The binder, an antibody Fv, covered a mostly helical surface of a bacterial Bro-N domain-containing protein, together with a short loop and a few neighboring strand residues. All structures and effects on binding described here were computed, and none was tested by experiment.

Target sequence: MNEQQPFEAIKNRDEAGREYWSARALAKLLEYSEYRHFNPVIIKATEACANSGHAISDHFEEILAMVQIGSGAQRELKDIKLSRYACYLVVQNGDPSKPVIAAGQTYFALQTRRQGFLLRRKVFSS

Starting design: VH: QVQLVQSGAEVKKPGASVKVSCKAFGYTFVENLIHWVRQAPGQGLEWVGWIIPNDGDTSYAQKFQGRVTMTRDTSISTAYMELSRLRSDDTAVYYCARGAHKYSPTELDYWGQGTMVTVSS VL: DIQMTQSPSSVSASVGDRVTIACQASQSVNKELNWYQQRPGKAPQLLIYKASNLQSGVPSRFSGSGSGTDFTLTINSLQPEDFATYYCQQVRSLPFTFGGGTKLEIK

The prefixes H: and L: mark the binder's heavy and light chains, and residues without a prefix belong to the target. Numbering runs sequentially along each chain and follows no antibody scheme.

## Round 1: H:Pro105

Taken on its own, the swap of H:proline 105 to leucine in CDR-H3 appeared to disfavor predicted binding, and the start remained the running best. Neither design could be placed reliably on the target, so contacts offered no explanation. Proline restricts the backbone, and leucine may have loosened the loop.

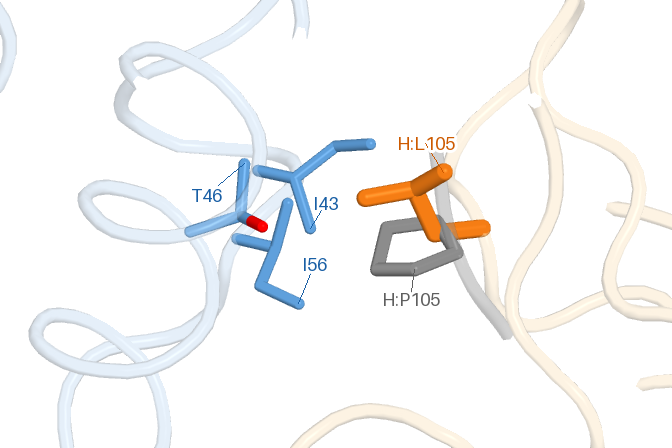
H:proline 105 to leucine, with the old side chain in gray, the new one in orange, and target residues Ile43, Thr46 and Ile56 in blue. Dashes in these pictures mark polar contacts in a single prediction; the text goes by what most predictions agree on, which may be fewer bonds.

## Round 2: L:Arg92

Changing L:arginine 92 to lysine in CDR-L3 probably left the binder holding the target less tightly, according to the prediction, and arginine stayed. The binding geometry was uncertain before and after. Since both residues are positive, arginine's reach or its broad hydrogen-bonding tip may have mattered more than charge alone.

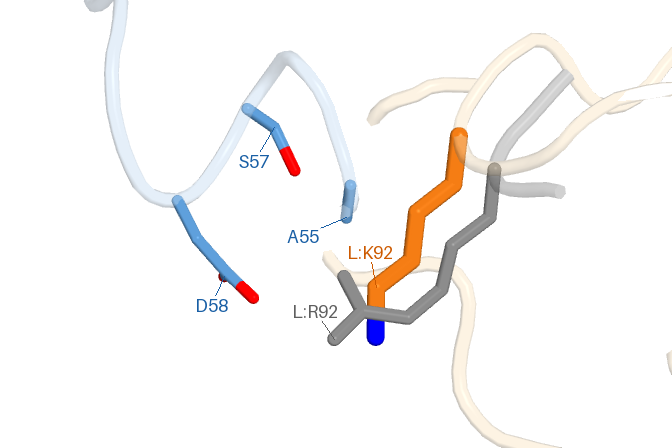
L:arginine 92 to lysine, beside target Ala55, Ser57 and Asp58.

## Round 3: L:Glu32

The mutant with L:glutamate 32 changed to asparagine looked like an improvement in the models and became the running best. Its predecessor had no dependable placement, but this design settled on the target with L:Asn32, in CDR-L1, hydrogen bonding to Ser57. A short, neutral amide suits a serine hydroxyl, and removing a negative charge near Asp58 may also have helped.

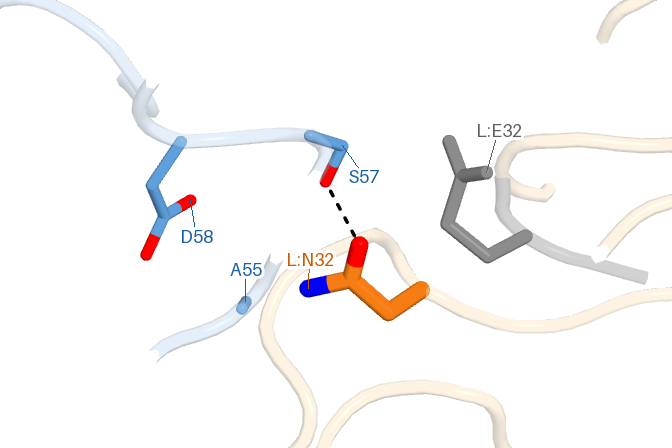
L:glutamate 32 to asparagine, with target Ala55, Ser57 and Asp58.

## Round 4: H:Trp50

Against the target, the H:tryptophan 50 to arginine form was predicted to perform far worse than the running best, and it was dropped. The tryptophan, in CDR-H2, had rested against Ala50, whereas the variant found no clear binding position. An alanine leaves room on a helix for a broad ring to lie over it, and a flexible, charged side chain was probably a poor cover for that spot.

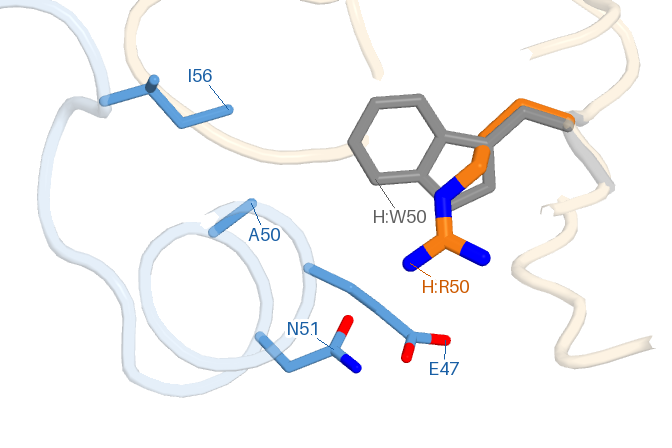
H:tryptophan 50 to arginine, overlaid on the earlier design's pose, with target Glu47, Ala50, Asn51 and Ile56.

## Round 5: H:Asp57 and H:Tyr103

Taken together, H:aspartate 57 to leucine and H:tyrosine 103 to threonine appeared to disfavor modeled binding strongly, and neither was kept. In CDR-H2, H:Asp57 had formed a salt bridge with Lys44 while lying against the like-charged Glu47. In CDR-H3, H:Tyr103 had contacted Phe60, Glu62 and Ile80 and hydrogen bonded to Glu62.

The variant could not be positioned with confidence. Leucine cannot pair with a lysine's charge and threonine lacks tyrosine's reach, so either swap could have been responsible.

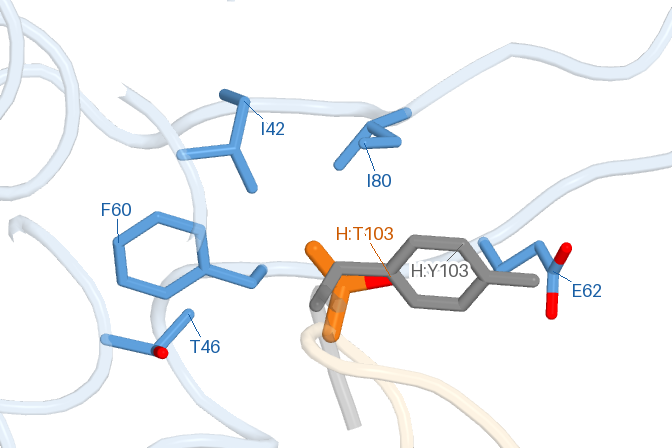
H:tyrosine 103 to threonine, with target residues including Phe60, Glu62 and Ile80.

## Round 6: H:Ser59 and H:Tyr103

Swapping H:serine 59 to arginine and H:tyrosine 103 to aspartate was expected to leave the binder attached less tightly, so the running best stood. H:Ser59, in CDR-H2, had only grazed Asn51, while H:Tyr103 had lain across the strand residues. The new contacts were uncertain. Aspartate would have put a negative charge near Glu62 in place of a hydrogen-bonding ring, though the bulky arginine may have shared the blame.

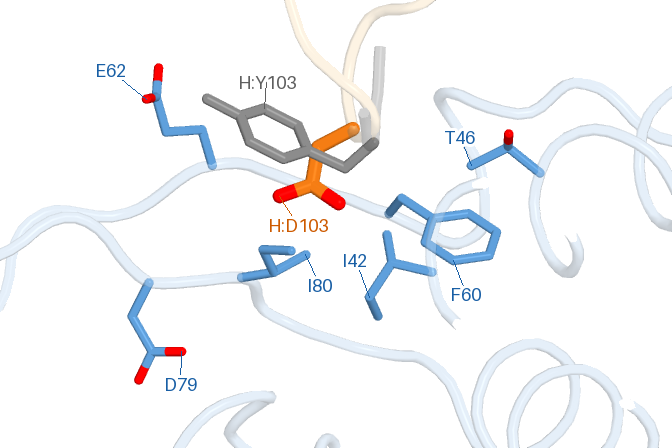
H:tyrosine 103 to aspartate, overlaid on the earlier design's pose, near target Phe60, Glu62, Asp79 and Ile80.

## Round 7: H:Val30 and L:Arg92

The mutant combining H:valine 30 to alanine with L:arginine 92 to leucine honestly looked like a large step backward in the prediction, and it was set aside. H:Val30, in CDR-H1, had scarcely reached Ile43. L:Arg92 had leaned on Ala55 and hydrogen bonded to the backbone of Gly53. No trustworthy complex emerged for the variant. Leucine's side chain cannot make that bond, which made it the likelier cause, but the swaps were not separated.

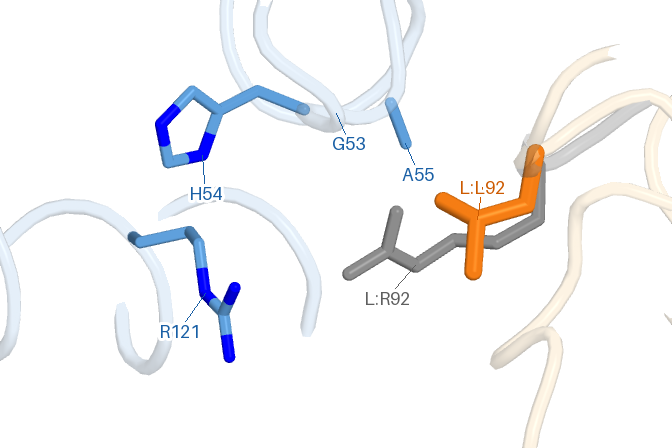
L:arginine 92 to leucine, overlaid on the earlier design's pose, near target Gly53, His54 and Ala55.

## Round 8: H:Lys102

Against the target, the H:lysine 102 to asparagine form was computed to perform better than the running best, and it took over. The lysine, in CDR-H3, had packed against Asn39, Ile42 and Ile43. Asparagine kept contact with both isoleucines and made a hydrogen bond to Asn39. A neutral amide probably suited this partly greasy, partly polar patch better than a charge did.

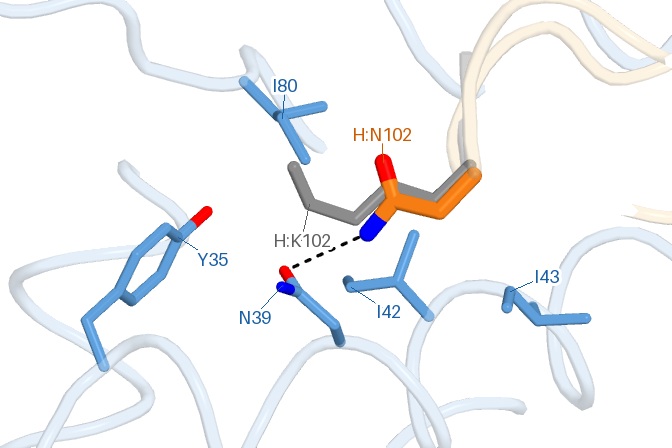
H:lysine 102 to asparagine, among target Tyr35, Asn39, Ile42, Ile43 and Ile80.

## Round 9: L:Asn32

On its own, L:asparagine 32 to glutamine appeared to disfavor predicted binding, so asparagine was retained. Glutamine still touched Ser57 but no longer hydrogen bonded to it. Elsewhere, L:Arg92 lost its bond to the Gly53 backbone and gained a salt bridge with Asp58, and H:Trp50 picked up contact with Glu47. Those gains did not compensate. The extra methylene may have carried the amide out of register with the serine.

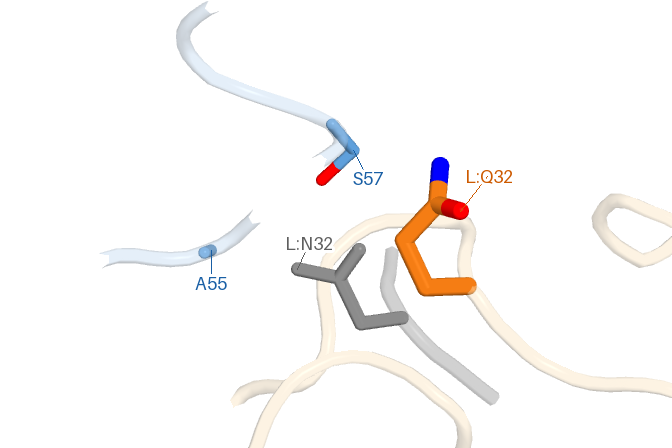
L:asparagine 32 to glutamine, next to target Ala55 and Ser57.

## Round 10: H:Trp50

Changing H:tryptophan 50 to valine probably left the binder with a far weaker grip, going by the models, and tryptophan stayed. The ring that had covered Ala50 was gone, and the complex again became ill-defined. With valine faring badly as arginine had, hydrophobicity alone seemed insufficient, and the ring's size and flat shape likely mattered.

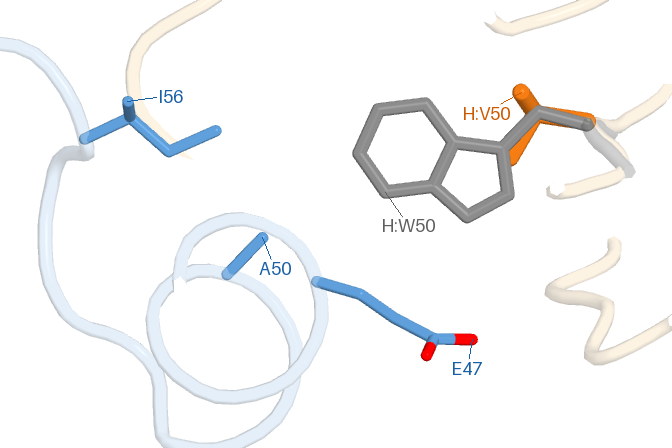
H:tryptophan 50 to valine, overlaid on the earlier design's pose, with target Glu47, Ala50 and Ile56.

## Round 11: H:Asn102 and H:Thr106

The mutant carrying H:asparagine 102 to tyrosine and H:threonine 106 to isoleucine looked like a gain in predicted binding, and both CDR-H3 swaps were carried forward. Tyrosine preserved the hydrogen bond to Asn39 and the contacts with Ile42 and Ile43. It added a hydrogen bond to Tyr35 and packing against Asn39 and Ile80.

H:Ile106 sat against Ile56, which the threonine had only brushed. Both swaps plausibly buried more nonpolar surface, and neither could be credited alone.

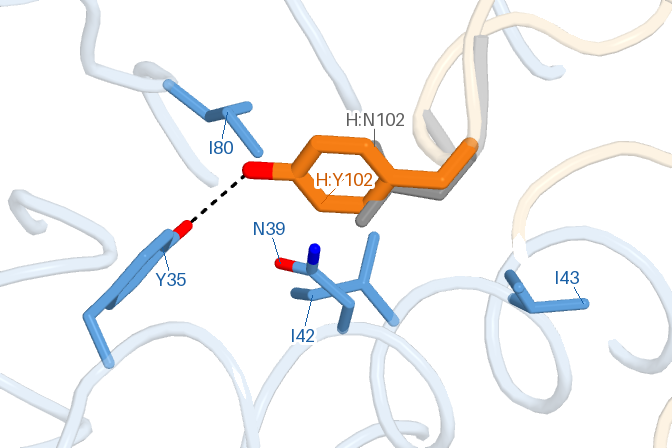
H:asparagine 102 to tyrosine, among target Tyr35, Asn39, Ile42, Ile43 and Ile80.

## Round 12: H:Tyr102 and H:Tyr103

The form with H:tyrosine 102 to lysine and H:tyrosine 103 to valine performed far worse than the running best in the calculation and was discarded. Lysine still hydrogen bonded to Asn39 and lay along the helix, but it lost the bond to Tyr35 and the contact with Ile80. Valine touched Phe60, Glu62 and Ile80 without tyrosine's hydrogen bond to Glu62.

The bond from H:Ser59 to Asn51 and the contact of H:Pro105 with Thr46 also disappeared. The rings may therefore have helped to seat the surrounding interface.

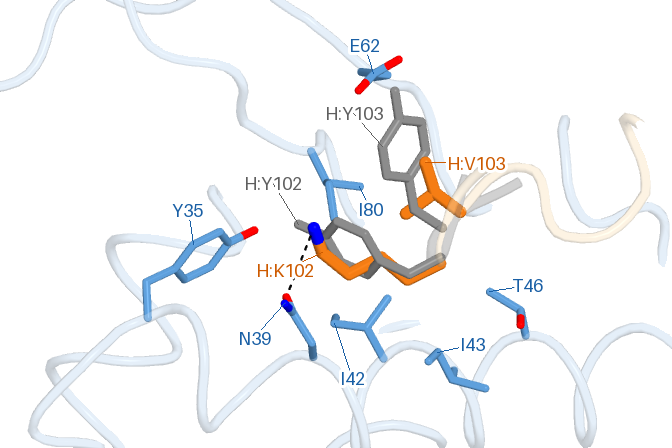
H:tyrosine 102 to lysine and H:tyrosine 103 to valine, with target residues including Tyr35, Asn39, Glu62 and Ile80.

## Round 13: H:Val30 and H:Ile52

Taken as a pair, H:valine 30 to asparagine and H:isoleucine 52 to asparagine appeared to favor modeled binding, giving a new running best. H:Asn30 skimmed Ile43 just as valine had. In CDR-H2, H:Asn52 kept the isoleucine's contact with Glu47 and lost the one with Ile43. These contacts did not explain the gain, although a polar amide may have been a better neighbor for the charged Glu47.

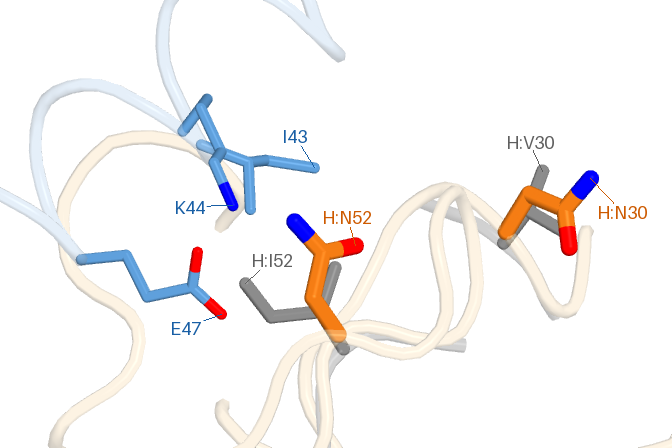
H:isoleucine 52 to asparagine and H:valine 30 to asparagine, with target Ile43, Lys44 and Glu47.

## Round 14: H:Leu33 and H:Tyr102

Swapping H:leucine 33 to tryptophan and H:tyrosine 102 to glutamine was predicted to leave the binder holding on far less tightly, and neither swap was kept. In CDR-H1, tryptophan retained the leucine's contact with Ile43 and also reached Glu47. Glutamine made only glancing contact with Asn39, Ile43 and Glu62, where tyrosine had bonded to Tyr35 and packed against Asn39, Ile42, Ile43 and Ile80.

H:Tyr103 switched its hydrogen bond from Glu62 to Asn39, H:His101 engaged Glu62, and L:Leu94 lost contact with Asn51. This suggested a rearranged CDR-H3, which either the missing ring or the added bulk could have caused.

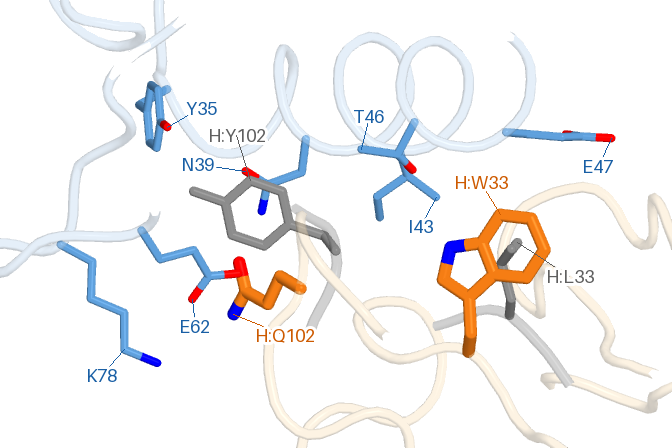
H:tyrosine 102 to glutamine and H:leucine 33 to tryptophan, with target residues including Tyr35, Asn39, Ile43, Glu47 and Glu62.

## What the predictions favored

The best design overall came from round 13, and its predicted binding was far better than that of the start. It differed by L:Asn32, H:Asn30, H:Asn52, H:Tyr102 and H:Ile106.

Final design: VH: QVQLVQSGAEVKKPGASVKVSCKAFGYTFNENLIHWVRQAPGQGLEWVGWINPNDGDTSYAQKFQGRVTMTRDTSISTAYMELSRLRSDDTAVYYCARGAHYYSPIELDYWGQGTMVTVSS VL: DIQMTQSPSSVSASVGDRVTIACQASQSVNKNLNWYQQRPGKAPQLLIYKASNLQSGVPSRFSGSGSGTDFTLTINSLQPEDFATYYCQQVRSLPFTFGGGTKLEIK

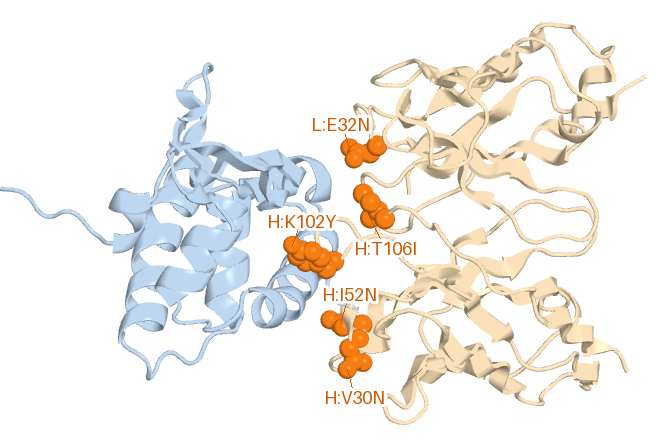
The whole final complex, with the target in pale blue, the binder in pale orange, and side chains that differ from the start as orange spheres.

The predictions favored aromatic rings with hydrogen-bonding tips in CDR-H3. H:Tyr102 covered Ile42, Ile43 and Ile80 while bonding to Tyr35, and H:Tyr103 lay against Ile80 while bonding to Glu62. Nonpolar H:Pro105 and H:Ile106 suited the area around Thr46 and Ile56. Support for the tyrosines and the isoleucine came only from paired swaps.

Single swaps favored a broad tryptophan at H:50 over Ala50, a short neutral amide at L:32 facing Ser57, and arginine over lysine at L:92, beside the target's loop. In the final model, H:Asp55 and H:Asp57 also formed salt bridges with Lys44 despite the nearby Glu47, and H:Ser59 bonded to Asn51.

The models disfavored arginine or valine in place of H:Trp50, leucine in place of H:Pro105, a longer or acidic side chain at L:32, and every pair of swaps that removed H:Tyr102 or H:Tyr103. Overall, they preferred large rings over the target's nonpolar patches, bordered by polar side chains of just the length needed to meet their partners.